# Designing a minibinder against a CYTH domain-containing protein

The target is a CYTH domain-containing protein from Bilateria, and the binder is a 69-residue minibinder.

Target sequence: MSKTVEIKARIPNIQLFMEKAKLIADKPVVVLHQTDTYFQVPNGRLKLRQIQDQKTELIFYDRPDTEGPKLSNSKDFQTSQEGEGLKKVLTSSLGIIGEVSKERHLLMCGQTRIHVDNVKGLGYFMELEVVLNEGETLEYGEKVANDLMEKLGTSKEDLISGCDIDLLTKSK

Starting binder sequence: RAMTRADMRQAIREKFARLFAEHPDDPDGSIEGSVEFRFPGGRTEALPFEALNLESLRTLYEILDLAFA

Backbone model:
Amino acid sequence: MSKTVEIKARIPNIQLFMEKAKLIADKPVVVLHQTDTYFQVPNGRLKLRQIQDQKTELIFYDRPDTEGPKLSNSKDFQTSQEGEGLKKVLTSSLGIIGEVSKERHLLMCGQTRIHVDNVKGLGYFMELEVVLNEGETLEYGEKVANDLMEKLGTSKEDLISGCDIDLLTKSK
Amino acid sequence: RAMTRADMRQAIREKFARLFAEHPDDPDGSIEGSVEFRFPGGRTEALPFEALNLESLRTLYEILDLAFA
């Protein structure tokens, strides 16, 4: 299982946020076009992530529905290039909650992934994912995340607890 | 009688245990064939695969085991 400390927030001013993110990033921006298909399972969340020109990933994760920095436990399986066979089996067997398509701008700052997402049907969101190394605590990851929120100008009022599929199903 | 979550987990474990017994101790080894999934209501589906290494198959099993915990 991989462990990250994560936050999600709305972005009131996308241009300003991107300017600040680029100032603190230590690598060039990577643009990803991805679709996540969410399956019905009795425990956690199970999704198939398809990124244009990349391998398909099956991702299991479990995290609380709280606002602010939170521990996420995840495990992923990469399939050979297309993943359509796996998608077909899981769709027929489990059923689909729905799909989320987005354009993701990925920036790196040390151990933290900064996501600036344009989510189809929802608009702009940011996510921080502080990847915890062995021995690093939740409290340490929270400190890293909170420091970055301050540098990026993210206010507590913009924090959200849900994932994209939850937000998308509620907005309809 | 409908299968419970525990019955589903056991069926998945038994299927993968047979696959791993045929290819012991070679995480870079590959196999061909299919993995059958049995779900509530008696539904079954099979994932065909041409060549996946055993570590990839173990990872897939662990993900499914977690999702049905």

No laboratory measurement supports anything below: the structures, the contacts and the verdicts on binding were all computed.

## Strand 1 and the end of helix 2

Round 1 began from the starting design, the first parent sequence (the best design so far). As long as F39Y and F68P were included, the binder was predicted to underperform it. In the parent, the binder's Phe39, on strand 1, lay against the target's Ser93, and its Phe68, near the end of helix 2, packed on the target's Leu94. The variant gave no pose reliable enough to show new contacts. Proline has no aromatic ring to offer Leu94, a plausible part of the loss, but F39Y came with it and the two cannot be separated. The parent stayed.

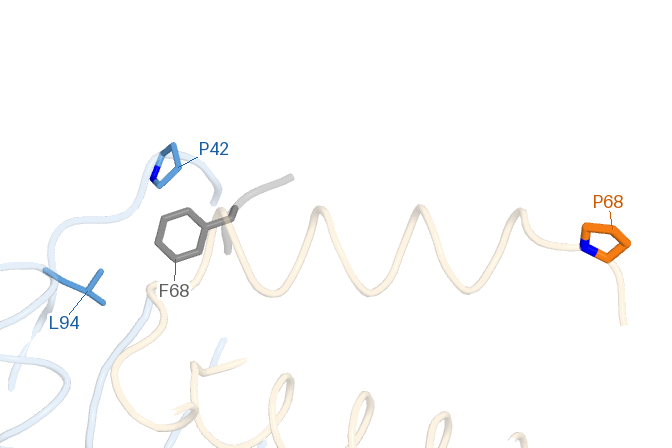
Close-up of F68P laid onto the earlier design's pose, with the old side chain in gray, the new one in orange, and the target's Pro42 and Leu94 in blue. Each close-up shows one of several predicted models, with close polar atoms joined by dashes; a bond that most other predictions lack is treated as absent in the text.

In round 2, the binder with R5E, E45D and L66K was predicted to underperform the parent sequence. Arg5, on helix 1, had no steady contact with the target, and Glu45, on strand 2, only brushed the target's Val89 and Ser92. Leu66, on helix 2, did more: its side chain packed on the target's Phe60, while its backbone hydrogen-bonded to the target's Asn43. The new contacts could not be read with confidence. A charged lysine is probably a poorer partner for Phe60 than leucine, though the blame may be shared. None of the three was kept.

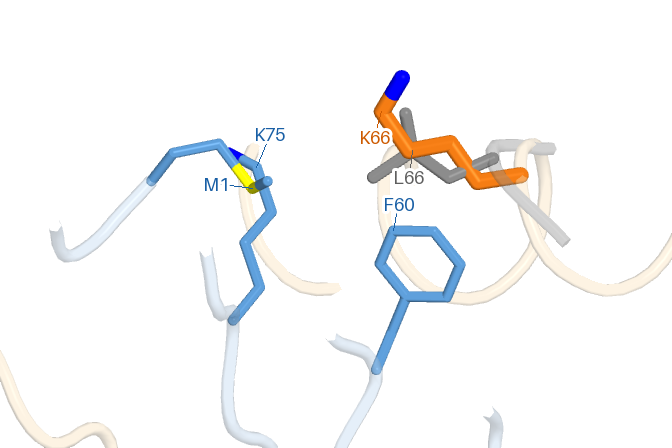
Close-up of L66K with the target's Met1, Phe60 and Lys75.

In round 3, F39I, L60S and A67V were together a predicted loss for binding. Phe39 again gave up its ring beside the target's Ser93. On helix 2, Leu60 had packed on the target's Phe77, and Ala67 had fitted against the target's Val41 and Phe60 while pairing backbone to backbone with Asn43. The model did not settle on a trustworthy arrangement for the variant. Serine is small and polar, so L60S probably weakened the greasy contact with Phe77, but its share of the loss is unknown. The parent was unchanged.

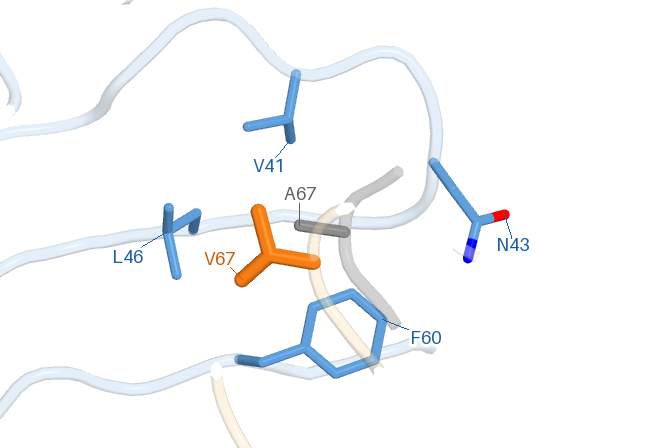
Close-up of A67V laid onto the earlier design's pose, with the target's Val41, Asn43, Leu46 and Phe60.

## Helix 1 and the start of strand 2

In round 4, as long as R18E and E32L were included, the binder was expected to track the parent sequence closely. Arg18 sits on helix 1 and Glu32 on strand 1, and neither had a steady contact with the target before or after the change. With nothing at the interface to disturb, even a reversed charge at position 18 seems to have mattered little. Neither mutation was carried forward.

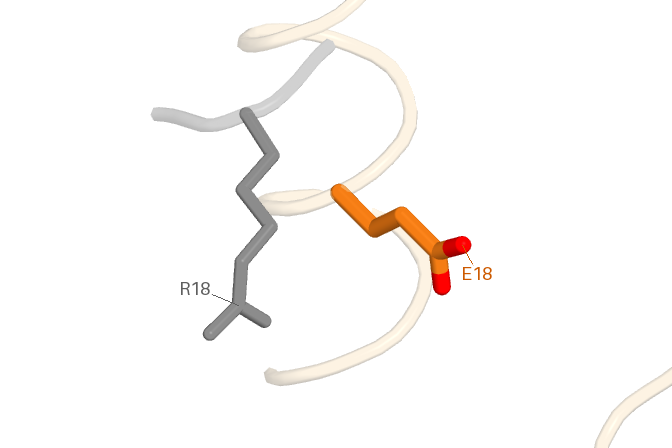
Close-up of R18E, where no target residue is close enough to be drawn.

In round 5, the binder with F20L, A46P and P48S was predicted to outbind the parent sequence by a wide margin, and all three mutations were carried forward. Their own contacts changed little. Residue 20, on helix 1, touched nothing steadily either way. On strand 2, Pro46 lightly met the target's Gly85 and Val89, where Ala46 had met only Val89, and Ser48 gained a faint contact with the target's Glu82. The clearer change was at the binder's unmutated Arg5, whose side chain now packed on the target's Ser93 and hydrogen-bonded to the backbone of Ser92 and Ser93. That may have helped, but the contacts do not show which mutation was responsible.

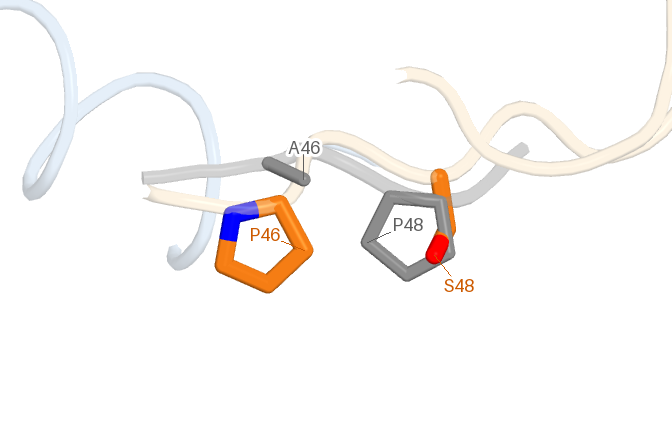
Close-up of A46P and P48S, with the old binder laid onto the new pose and no target residue close enough to be drawn.

## Helix 2 against the target's strands

In round 6, I12E, E62D and L66Y were together a large predicted loss for binding. In the new parent, Ile12, on helix 1, packed on the target's Val89 and Ser93. Glu62, on helix 2, formed a salt bridge with the target's Lys75, and Leu66 still covered Phe60. No dependable pose emerged for the variant. Putting a charge at position 12, against Val89, is a likely problem. Aspartate keeps the charge of Glu62 on a shorter side chain, and tyrosine is bulkier than leucine, so either could also have contributed. The parent held.

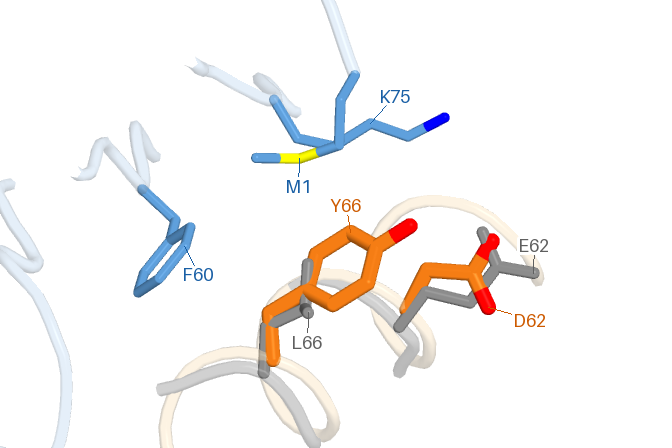
Close-up of L66Y and E62D with the target's Met1, Phe60 and Lys75.

In round 7, as long as L47I and L60Y were included, the binder was predicted to fall far short of the parent sequence. Leu47, on strand 2, had packed on the target's Glu82, Gly85 and Leu86, and Leu60 on its Phe77. What replaced those contacts could not be read. Tyrosine is larger than leucine and carries a polar group, so it may not have fitted beside Phe77. Isoleucine is a much milder change, but this pairing cannot clear it. Both were dropped.

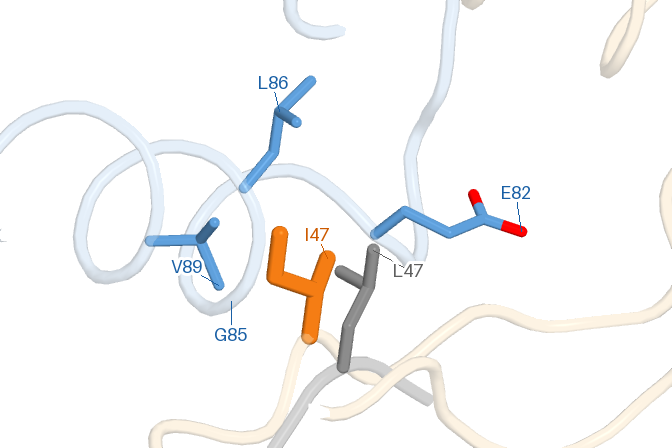
Close-up of L47I laid onto the earlier design's pose, with the target's Glu82, Gly85, Leu86 and Val89.

## Loop, helix 1 and strand 2 positions

In round 8, the binder with P24R and T44R was predicted to match the parent sequence. Pro24 lies in a loop and Thr44 on strand 2, and neither residue, old or new, had a steady contact with the target. The one contact lost was elsewhere, between the binder's Phe49 and the target's Glu82, and its absence made little difference to the prediction. The parent remained as it was.

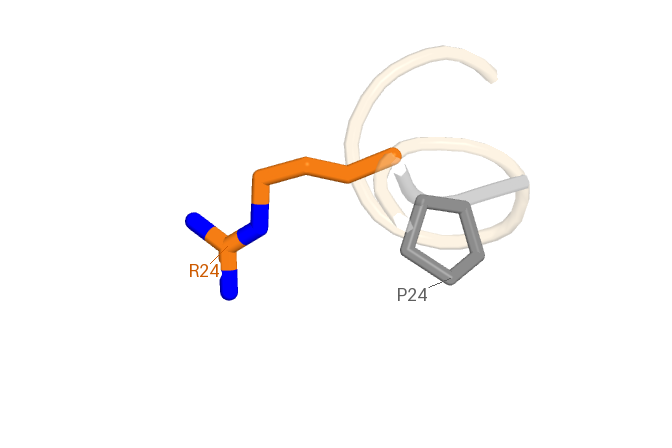
Close-up of P24R, where no target residue is close enough to be drawn.

In round 9, L20F and T44V were together a large predicted loss for binding. L20F restored the starting design's residue at that position. Neither site touched the target steadily before or after, so direct contacts do not explain the result. Other contacts did disappear: Arg5's hydrogen bond to the backbone of the target's Ser92, Arg9's packing on Leu94 and Phe39's packing on Val89. The mutations may have acted indirectly, through the binder's own shape. Leu20 and Thr44 stayed.

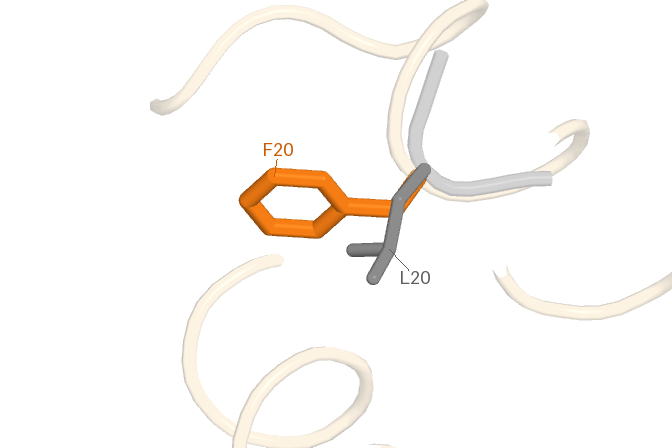
Close-up of L20F, where no target residue is close enough to be drawn.

In round 10, as long as R18E and P46A were included, the binder was expected to perform about as well as the parent sequence. Glu18 again made no steady contact. Ala46 kept the same light touch on the target's Gly85 and Val89 that Pro46 had, which probably explains why undoing A46P cost so little. Phe49's packing on Glu82 and Glu50's contacts with the target's Gln81 were lost without a clear penalty. Neither mutation was adopted.

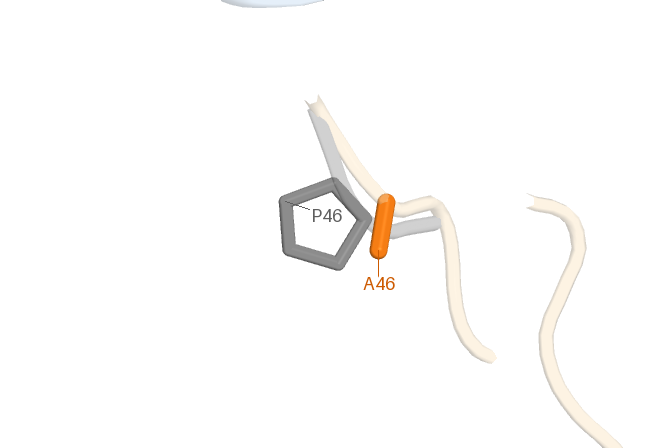
Close-up of P46A, where no target residue is close enough to be drawn.

## Phe49 and the helix 2 face

In round 11, the binder with F49K and L60W was predicted to underperform the parent sequence badly. Phe49, on strand 2, had packed on the target's Glu82, and Leu60 on its Phe77. The variant's own contacts were too uncertain to describe. Lysine could in principle attract the negative Glu82, yet the pair still lost. Tryptophan is much larger than leucine, and crowding at Phe77 is one possible reason. The parent was kept.

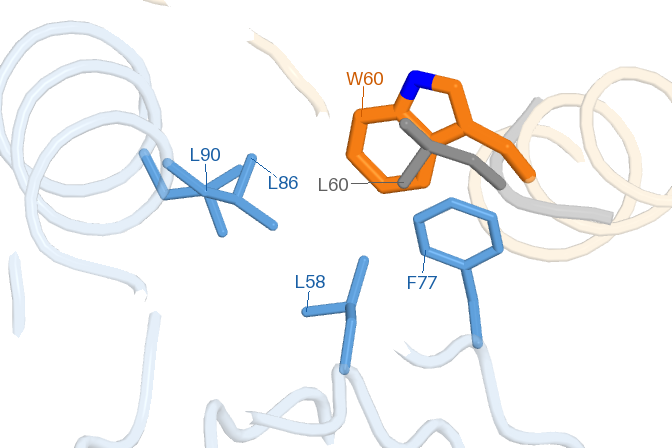
Close-up of L60W with the target's Leu58, Phe77, Leu86 and Leu90.

In round 12, F49V, E62Q and L64K were together a large predicted loss for binding. Phe49 had packed on the target's Glu82, Glu62 had held its salt bridge with Lys75, and Leu64, on helix 2, had lightly touched Leu46, Leu58 and Leu90. The model offered no firm pose for the replacements. Glutamine has no charge, so it cannot form that salt bridge, which is a likely contributor. The other two changes could matter as well. All three were discarded.

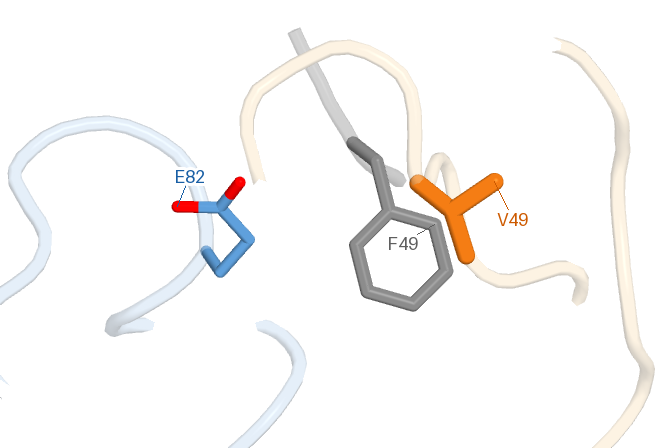
Close-up of F49V laid onto the earlier design's pose, with the target's Glu82.

In round 13, as long as L64F and A67R were included, the binder was predicted to do far worse than the parent sequence. Leu64 had made only light contacts with the same three leucines. Ala67 was more engaged, packing on the target's Val41, Leu46 and Phe60 and pairing backbone to backbone with Asn43. The new side chains could not be placed reliably. Arginine is far bulkier than alanine, so it may not have fitted there, though L64F also added bulk. The parent carried on.

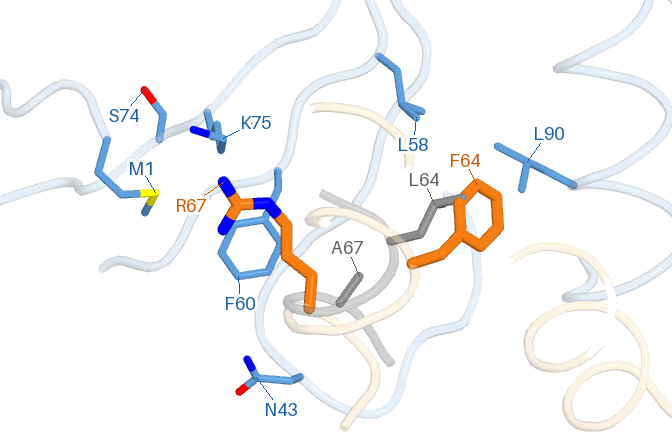
Close-up of A67R and L64F laid onto the earlier design's pose, with the target's Met1, Asn43, Leu58, Phe60, Ser74, Lys75 and Leu90.

In round 14, the binder with E45D, F49H and I63S was predicted to underperform the parent sequence by a wide margin. Ile63, on helix 2, had packed on the target's Leu58, Lys75, Asp76 and Phe77. Glu45 had only grazed Lys88, Val89 and Ser92, and Phe49 had sat on Glu82. No clear picture of the altered interface was available. Serine is smaller and more polar than isoleucine, so it probably gave up much of that packing, but the three effects remain tangled. The parent was retained.

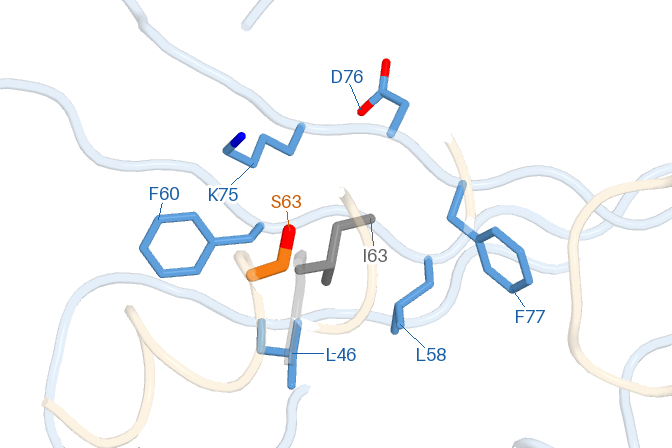
Close-up of I63S with the target's Leu46, Leu58, Phe60, Lys75, Asp76 and Phe77.

## Position 68 and the target's Ser93

In round 15, R18E and F68Y were together a large predicted gain for binding, and both were carried forward. Residue 18 still had no steady contact. Phe68 had packed on the target's Val41 and Leu94, whereas Tyr68 packed on Leu90, Ser93 and Leu94 and hydrogen-bonded to Ser93. Tyrosine keeps the aromatic ring and adds a polar hydroxyl, which suits a site that is part greasy and part polar. R18E had been neutral in two earlier pairings, so F68Y is the likelier source of the gain. Elsewhere, Phe37 gained packing on Ser93, Leu47 on Val89, and Glu50 a hydrogen bond to Ser80, while Arg5 lost its contacts with Ser92 and Ser93.

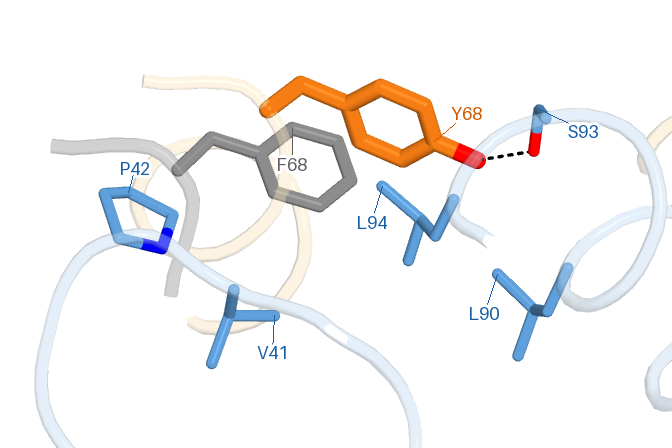
Close-up of F68Y with the target's Val41, Pro42, Leu90, Ser93 and Leu94.

## Strands 1 and 2 along the target's helix

In round 16, as long as F39A, R43K and A51M were included, the binder was predicted to fall far behind the parent sequence. Phe39 had packed on the target's Ser92 and Ser93, and Ala39 touched neither steadily. Arg43 and Ala51, both on strand 2, had made only faint contacts, with Ser92 and Phe77, and their replacements lost them. Alanine is too small to replace the phenylalanine ring, which is probably part of the cause. New packing by Leu47, Phe49 and Leu52 did not make up for the change. The parent stood.

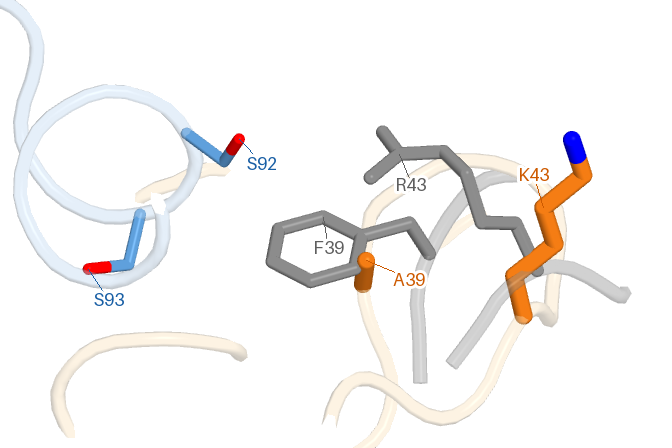
Close-up of F39A and R43K with the target's Ser92 and Ser93.

In round 17, the binder with E45L and L66A was predicted to underperform the parent sequence heavily. Glu45 had packed on the target's Lys88 and hydrogen-bonded to Ser92. Leu45 still packed on Lys88, and on Val89, but its side chain cannot hydrogen-bond. Leu66 had covered Phe60 and Lys75, while Ala66 only grazed Pro42. Either loss could account for the result. Neither mutation was kept.

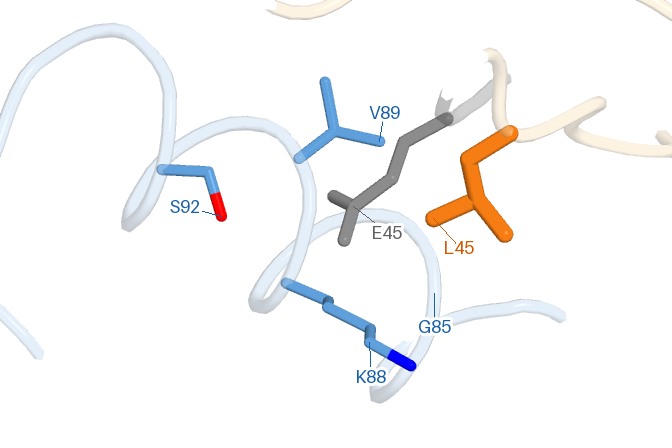
Close-up of E45L with the target's Gly85, Lys88, Val89 and Ser92.

In round 18, E45N and A69V were together a large predicted loss for binding. Asn45 lost both the packing on the target's Lys88 and the hydrogen bond to Ser92. Val69, at the end of the chain, kept the faint contact with Pro42 that Ala69 had made, so E45N is the likelier culprit. Asparagine is shorter than glutamate and uncharged, which may be why it could not hold on to Lys88. Phe37 also lost its packing on Val89 and Ser93. The parent was left unchanged.

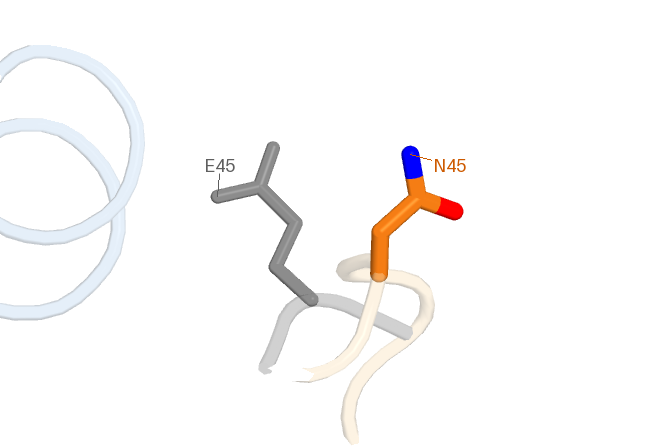
Close-up of E45N, with the old binder laid onto the new pose and no target residue close enough to be drawn.

## The assembled interface

The best design overall was therefore the one from round 15. It carries R18E, F20L, A46P, P48S and F68Y, and it was predicted to bind far better than the starting design.

Final binder sequence: RAMTRADMRQAIREKFAELLAEHPDDPDGSIEGSVEFRFPGGRTEPLSFEALNLESLRTLYEILDLAYA

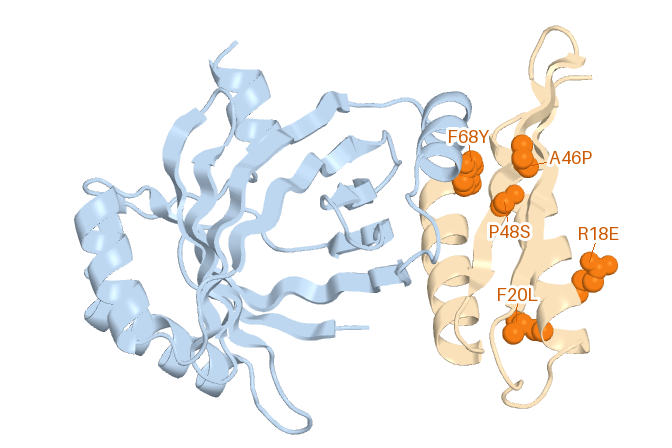
The whole final complex, with the target in pale blue, the binder in pale orange, and the side chains that differ from the start shown as orange spheres.

## What this target wants from a binder

The predictions favor a greasy face on helix 2 with a charge beside it. Leu60, Ile63 and Leu66 cover the target's Phe77, Leu58 and Phe60, and every replacement tried at these positions, whether polar, smaller or bulkier, belonged to a losing set. Glu62 is best left to pair with Lys75, since neither aspartate nor glutamine appeared in a successful variant. Ala67 is best kept small.

Along the target's helix, the predictions favor aromatic rings at positions 37 and 39 and leucine at 47, next to Val89, Ser92 and Ser93. Position 37 was never varied, so its case rests on contacts alone. Glutamate suits position 45, near Lys88 and Ser92, where aspartate, leucine and asparagine all came in losing sets. Tyrosine looks best at 68, where it can pack and hydrogen-bond at once, and proline is better avoided there.

Positions 18, 24, 32 and 46 appear more forgiving. Position 20 deserves care despite its lack of contact, because phenylalanine there was part of a large predicted loss. Most mutations were tried in company, so these preferences are firmer as a pattern than for any single residue.